# Side-chain swaps in a nanobody directed at a switchgrass β-barrel domain

A site made largely of loops poses a mixed chemical problem. Exposed backbone groups and charged side chains lie beside nonpolar ones, and a binder must cover the nonpolar surface while replacing the hydrogen bonds that polar groups lose when water is displaced. The site studied here belonged to the retrovirus-related Pol polyprotein from transposon TNT 1-94-like beta-barrel domain-containing protein of Panicum virgatum, and the binder was a nanobody of 126 residues.

Target sequence, possibly a single domain of the protein: MEEELCLVDSCTTDTILRDTRYFQTLRKNDENITTITGSGMHIVGTGRATIILPNGTELVIQEALLYPKSTRTLLSFKDIRANDLHVETNDDNGKECLIMTKKIGDNKKIVETFPSMRQALYYTYIKPIHKHLGSLTVFLTKIISRH

Starting nanobody: QVQLVESGGGLVQAGGSLRLSCAASGRTSGIIIVGWFRQAPGKEREIVGAIIVEVGVTYYADSVRGRVTISRDYAQNTVYLQMNSLKPEDTAVYYCAAADEWDINRPPLPSAYDYWGQGTQVTVSS

A model of the two together, with the target as the first chain:
């Protein structure tokens, strides 16, 4: 299962994913359904996606954008917060990073760390939850387990 | 609003090949997935495979894996099912179906598809 570099972005942009393997559902994006072949942004669709972070944290993103030609995979703070997780700045030996934390009772637990690259670009690596692409057997197994 | 028309069915000898076409017309801009189904006499409809049309990702039933290929012609708004090494048990009416929404947990189910073609008969003689 291949991991992918993902920027962690504090701006108001949506989470952008480049690969259908992250998605559980997809539908066409109303604003981009007319993009045929020109230059510019081509968002294929939107839907619910799940990503796995390096320490095994699963994030469910209710409305991720599928943009296969994007130069960047982005994880928004909005989607982190929607998973009842918080992002805080931290300092590690003079290097700025972000930490992702979860409240458990009265305690706060660090579940992920997002290092920075130059110019304070925070990043992580993500991978999809589904290991078998192109197989309809995986779909049948999930249908049975929903009972 | 969406019309699907299958073509390319017919009689073929075992071991032969056949290419089915599914032409879409009408308000097709919202279609995200196209599936191929088949129904043999006395059996329920079953999935053969599917394609997420915009990105070209394909899925196949295990019963046909390695023998079929689903592809799309962007200019013609058409999806193809190439079938090779045909067997008598592949005899069935083949349907294309399309949906406005893709769900990884539902593509094998006929109920996941909103639009259906009339079907085309494929008969494989021994």
């Amino acid at each position: 299962m291949e991991e992918e570099l993902c920027l962690v972005d504090s701006c108001t942009t949506d989470t952008i994913l480049r690969d259908t393997r992250y998605f559980q559902t997809l539908r066409k994006n109303d604003e981009n359904i007319t993009t045929i072949t020109g230059s510019g942004m081509h968002i294929v669709g939107t839907g619910r996606a799940t990503i796995i972070l390096p320490n095994g944290t699963e994030l469910v993103i209710q409305e991720a954008l599928l943009y296969p030609k994007s130069t960047r995979t982005l994880l928004s703070f909005k989607d982190i917060r929607a998973n009842d997780l918080h992002v805080e700045t931290n300092d590690d030996n003079g290097k700025e990073c972000l930490i992702m934390t979860k409240k458990i009772g009265d305690n706060k637990k660090i579940v992920e760390t997002f290092p920075s690259m130059r110019q304070a670009l925070y990043y992580t690596y993500i991978k999809p939850i589904h290991k078998h692409l192109g197989s309809l057997t995986v779909f049948l197994t999930k249908i049975i387990s929903r009972h | 609003q969406v019309q699907l028309v299958e073509s390319g069915g017919g009689l073929v000898q075992a071991g032969g090949s056949l290419r089915l076409s599914c032409a879409a017309s009408g308000r097709t801009s919202g279609i995200i997935i196209v599936g191929w189904f088949r129904q043999a006499p006395g059996k329920e409809r079953e999935i053969v495979g599917a394609i997420i049309v915009e990105v070209g990702v394909t899925y196949y039933a295990d019963s046909v894996r390695g023998r079929v290929t689903i592809s799309r012609d962007y200019a013609q708004n058409t999806v193809y099912l190439q079938m090779n090494s045909l067997k008598p048990e592949d005899t069935a009416v083949y349907y294309c179906a399309a949906a406005d929404e893709w769900d990884i947990n539902r593509p094998p189910l006929p109920s996941a598809y909103d639009y259906w073609g009339q079907g085309t008969q494929v008969t494989v003689s021994s």

All structures and outcomes came from computational modelling and scoring of the interface, and none was measured experimentally. Residues are numbered sequentially along each chain, without an antibody numbering scheme. Each variant carried one swap and was compared with the template, the best design up to that point.

In the starting model, the nanobody's CDR1 loop lay against target K28, while CDR2 reached target T20, K28, V44, L136 and F139. CDR3 ran along target F23 to L26 and also met H130, F139 and L140. Framework residues contacted target G134 to L136.

## Y59P

The Y59P swap in CDR2 was disfavored by the calculation. The tyrosine had rested against target L136 and F139, whereas the proline variant could not be placed reliably. Proline lacks both the aromatic ring and a backbone NH, so lost packing or a distorted backbone may have been responsible.

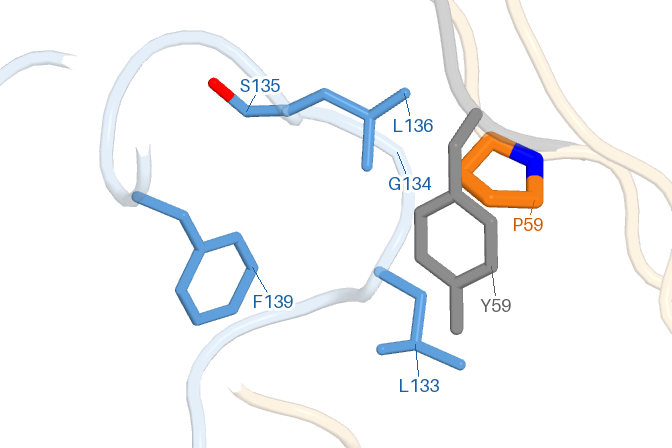
Y59P near target L136 and F139, with the old side chain in gray, the new one in orange and target residues in blue. Here and below, any dashes link polar atoms that lie close in one sampled model; the text goes by what most predictions agree on, which may be fewer bonds.

## E54Q

With E54Q, also in CDR2, the modelled interaction got weaker. The glutamate had formed a salt bridge with target K28 and packed against V44, and no dependable pose emerged without it. Because glutamine is similar in size but neutral, the result suggested that the negative charge mattered.

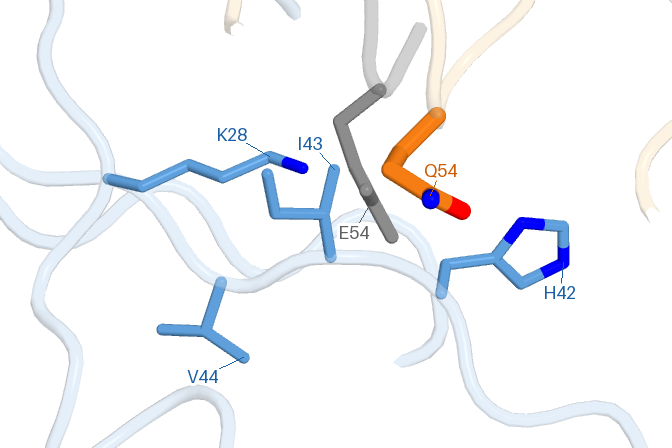
E54Q beside target K28, H42, I43 and V44.

## I52R

The CDR2 variant I52R was inferior by the score. The isoleucine had only grazed target T20, yet arginine left the binding geometry uncertain. A long, charged side chain may have been hard to accommodate in place of a compact nonpolar one.

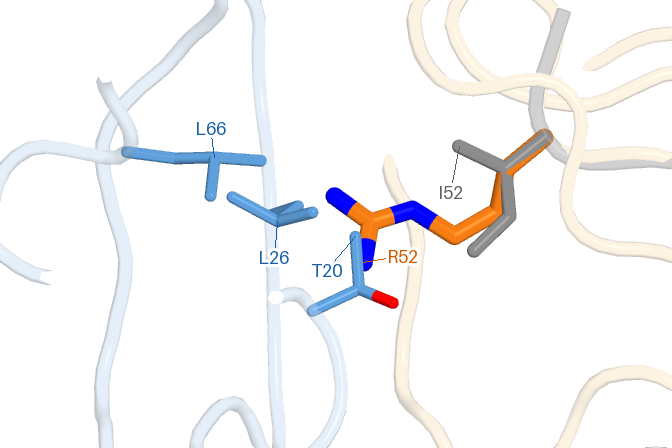
I52R laid onto the template's pose, with target T20, L26 and L66.

## I104Q

In CDR3, I104Q left the score essentially unchanged, and the starting design remained the template. Glutamine preserved the main-chain hydrogen bond and the packing with target Q24. Contact with target H130 was lost, while binder I32 gained contact with target L26. A bond between two backbones needs no particular side chain, which probably explained the tolerance.

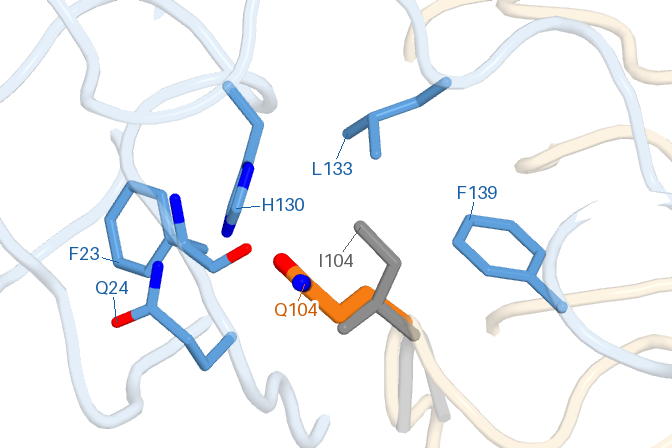
I104Q with target F23, Q24, H130, L133 and F139.

## D103H

The predicted effect of D103H in CDR3 was positive, and this variant became the template. Aspartate and histidine both lay against target T25, so the contacts did not explain the gain. The imidazole ring may have covered the threonine better, or cost less to take out of water than a carboxylate.

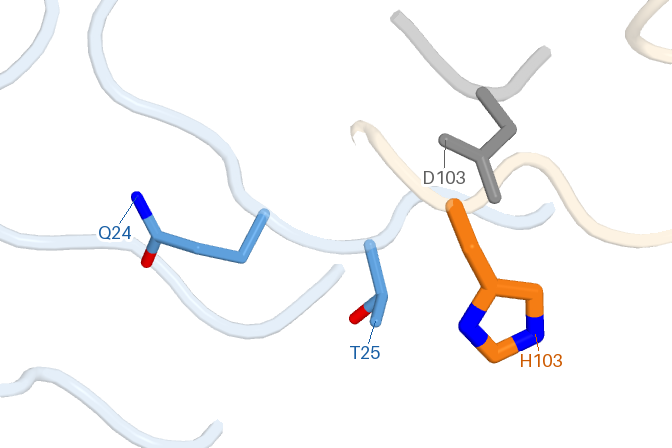
D103H next to target Q24 and T25.

## E101H

E101H, two residues earlier in CDR3, was strongly disfavored by the calculation. The glutamate had made only glancing contact with target T25, L26 and R27, and the histidine variant had no well-defined pose. A lost attraction to the positively charged R27 was one possible cause, although no salt bridge had been modelled there.

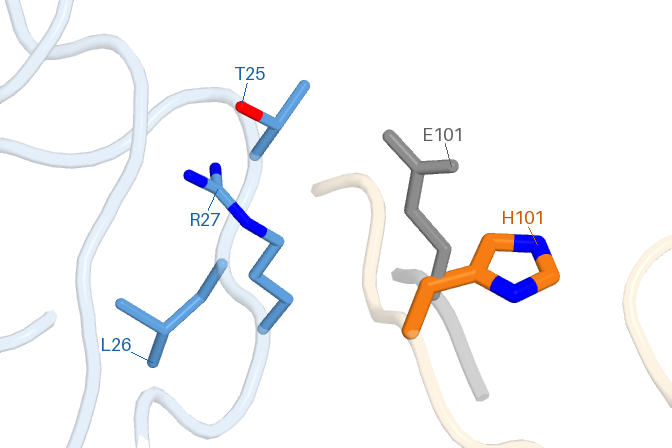
E101H alongside target T25, L26 and R27.

## N105R

The modelled interaction became much weaker with N105R. This CDR3 asparagine had no consistent partner on the target, and the arginine variant could not be positioned with confidence. The contacts therefore gave no explanation, leaving added length or positive charge as conjectures.

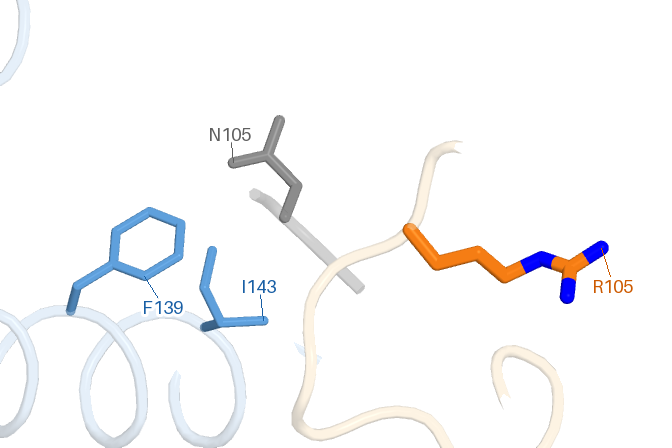
N105R superposed on the template's pose, with target F139 and I143.

## T58L

T58L in CDR2 had a neutral predicted effect and was not retained. The threonine had made no stable contact, while leucine brushed target T20. The nanobody also shifted: its E54 lost packing against target K28, and its W102 against target Q24 and T25. Why these losses carried no clear penalty was not evident.

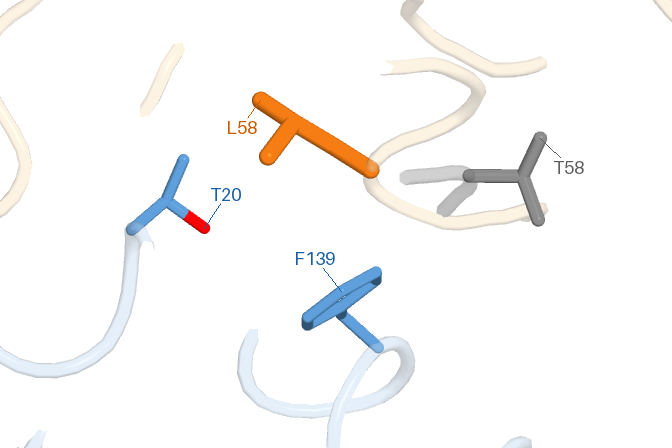
T58L with target T20 and F139.

## N105D

A second swap at CDR3 position 105, N105D, scored about level with the template and was set aside. Neither asparagine nor aspartate engaged the target steadily. Taken with N105R, this suggested that the position tolerated a short polar residue, neutral or acidic, but did not show whether size or charge had counted against arginine.

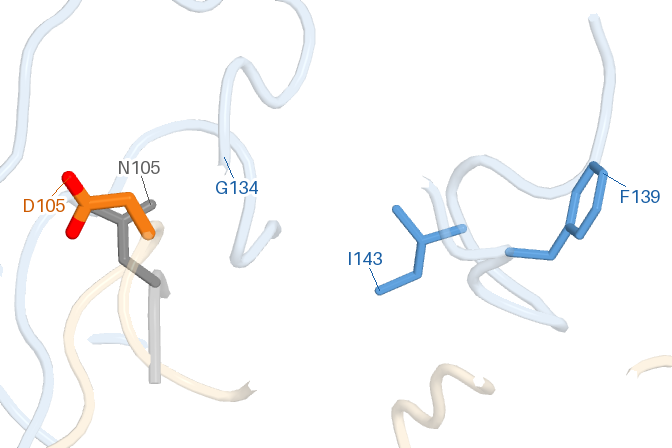
N105D with target G134, F139 and I143.

## V57T

For V57T in CDR2, the predicted effect was negative. Both residues lightly touched target T20, but the pose moved, so that binder W102 lost its packing with target Q24 and binder N105 met target I143. Threonine replaces one methyl of valine with a hydroxyl, and that polarity may have altered how the loop was seated.

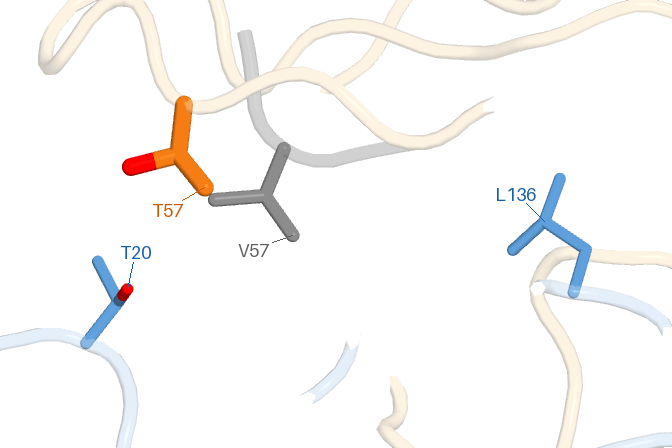
V57T with target T20 and L136.

## I32R

The CDR1 variant I32R was far inferior by the score. The isoleucine had packed along target L26, R27 and K28, whereas arginine yielded no trustworthy model of the complex. The swap plausibly spoiled a nonpolar contact while bringing a positive charge close to two basic residues.

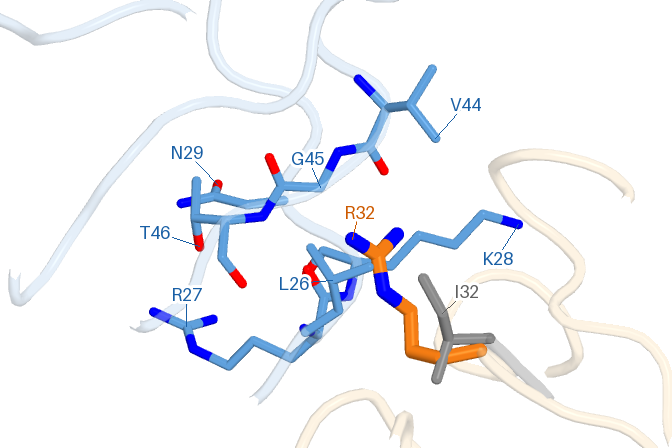
I32R laid onto the template's pose, with target L26 to N29 and V44 to T46.

## P108W

P108W in CDR3 had a large negative predicted effect. The proline had contacted target F139 and L140 in the starting model but had no steady partner in the current template, and the placement of the tryptophan variant was unresolved. Proline may have helped to shape the loop, or the indole may have been too bulky.

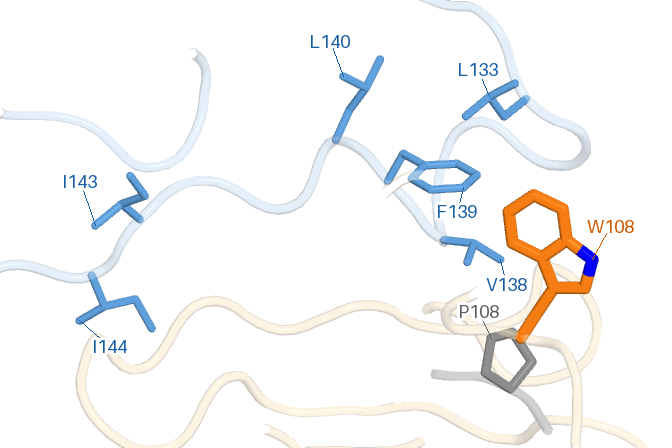
P108W among target L133, V138, F139, L140, I143 and I144.

## I52F

The calculation strongly disfavored I52F in CDR2. In this template the isoleucine packed against target T20, and phenylalanine gave no reliable arrangement. Since both a charged and an aromatic replacement had fared worse, limited room was a likelier common cause than charge.

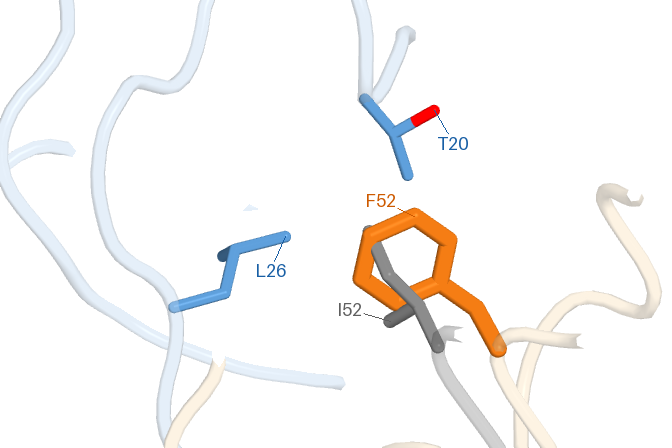
I52F near target T20 and L26.

## G30Y

With G30Y in CDR1, the modelled interaction got stronger, and the swap joined D103H in the template. Glycine had scarcely reached target K28, whereas tyrosine formed a hydrogen bond with target D30 and packed against target I33. Binder S29 also gained contact with that isoleucine. Tyrosine appeared to suit this helical patch by offering a hydroxyl to the acidic residue and a ring to the nonpolar one.

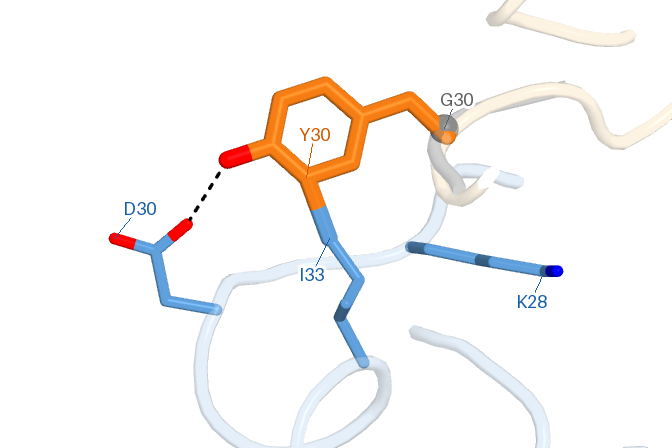
G30Y with target K28, D30 and I33, the earlier binder laid onto the new pose.

## D100E

The CDR3 variant D100E was superior by the score and became the next template. Both acids made only marginal contact with target L26, R27 and K28, and framework R65 of the binder lost its packing against target F139. The contacts thus did not account for the improvement, although a longer side chain might have placed the charge more favorably relative to the basic pair.

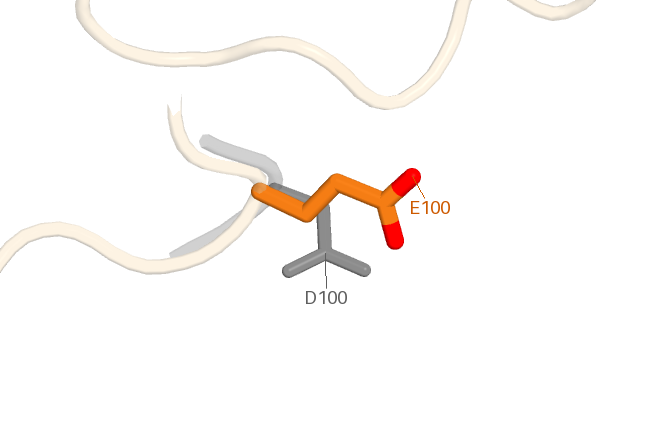
D100E, with no target residue close enough to be drawn.

## I104K

I104K in CDR3 made no appreciable difference to the score and was not carried forward. Lysine kept the backbone hydrogen bond and packing with target Q24, lost contact with target H130, and added a hydrogen bond to the backbone of target R21. As with glutamine, the preserved Q24 contacts seemed to matter more than side-chain identity.

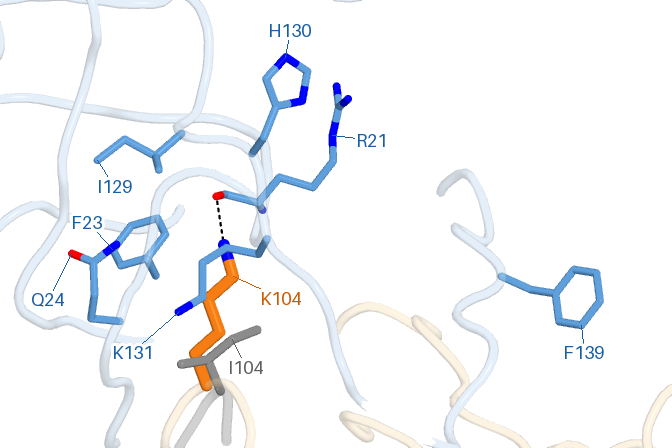
I104K with target residues including R21, F23, Q24 and H130.

## V55W

The V55W swap in CDR2 weakened the modelled interaction greatly. Valine had sat against target T20, while tryptophan lay on target V44, G45 and L66 instead. Binder Y30 also lost its packing with target N29 and I33. The large ring apparently found new partners at the expense of more useful contacts, including those of a neighboring loop.

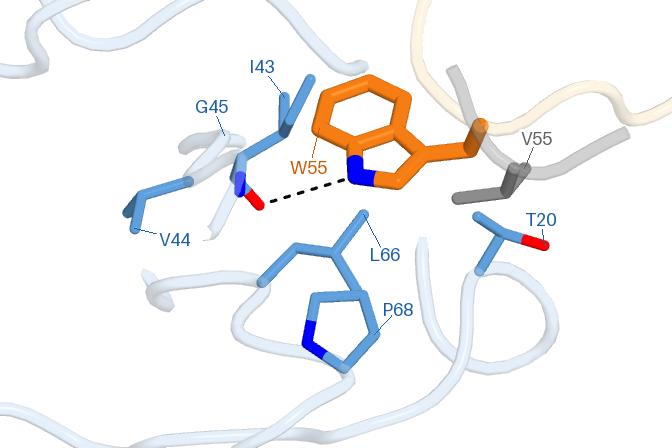
V55W among target T20, I43, V44, G45, L66 and P68.

## P107F

P107F in CDR3 was favored by the calculation and was kept. In the template, proline had only skimmed target L136, whereas phenylalanine packed against it. Elsewhere, binder I32 exchanged contact with target R27 for K28. Better burial of the leucine by an aromatic ring was the simplest interpretation.

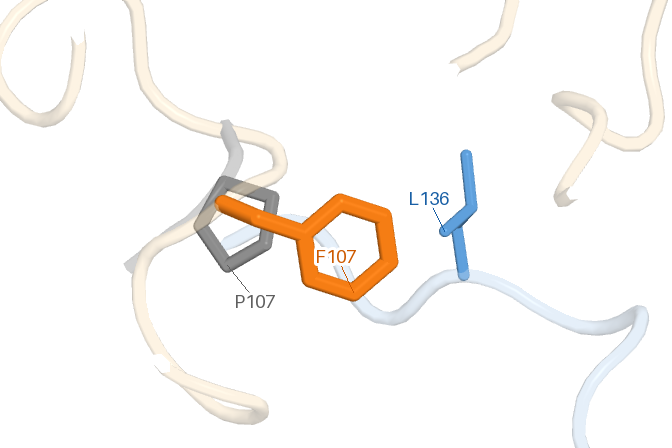
P107F beside target L136.

## G30Y+D100E+D103H+P107F

The best design overall carried G30Y+D100E+D103H+P107F. It was far superior to the starting nanobody by the score, and its interface was predicted with confidence.

Final nanobody: QVQLVESGGGLVQAGGSLRLSCAASGRTSYIIIVGWFRQAPGKEREIVGAIIVEVGVTYYADSVRGRVTISRDYAQNTVYLQMNSLKPEDTAVYYCAAAEEWHINRFPLPSAYDYWGQGTQVTVSS

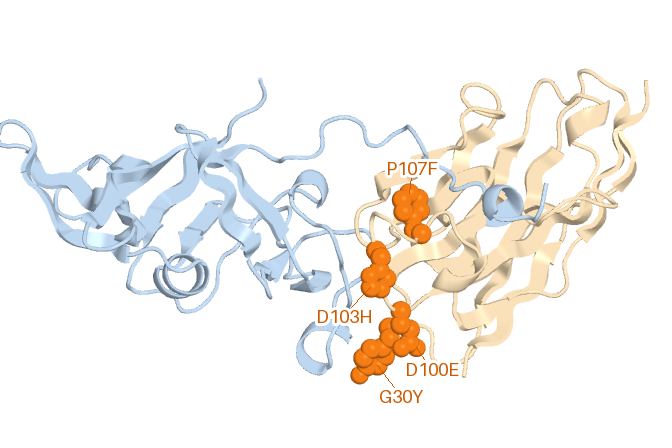
The whole final complex, with the target in pale blue, the binder in pale orange and the side chains that differ from the start as orange spheres.

## What the predictions favored at this site

The predictions favored a binder that followed the target loop from F23 to N29. Binder W102 covered target F23 to L26, and binder W102 and I104 paired their backbones with target L26 and Q24, respectively. The tryptophan was never swapped, so its importance was inferred from contacts alone, while position 104 also accepted glutamine or lysine. Near target R27 and K28, the preferred binder residues were glutamates at 54, 100 and 101 and a nonpolar isoleucine at 32, accompanied by a backbone hydrogen bond from S29.

Rings were favored at particular binder positions: tyrosine at 30 against target D30 and I33, histidine at 103 against target T25, and phenylalanine at 107 against target L136, which binder I47 and P108 also contacted. Near target T20, compact aliphatic residues were preferred at binder positions 52, 55 and 57.

On the evidence of these few swaps, the predictions argued against extra bulk at binder positions 52, 55 and 108, threonine at 57, proline in place of Y59, arginine at 32 or 105, and removal of the negative charge at 54 or 101.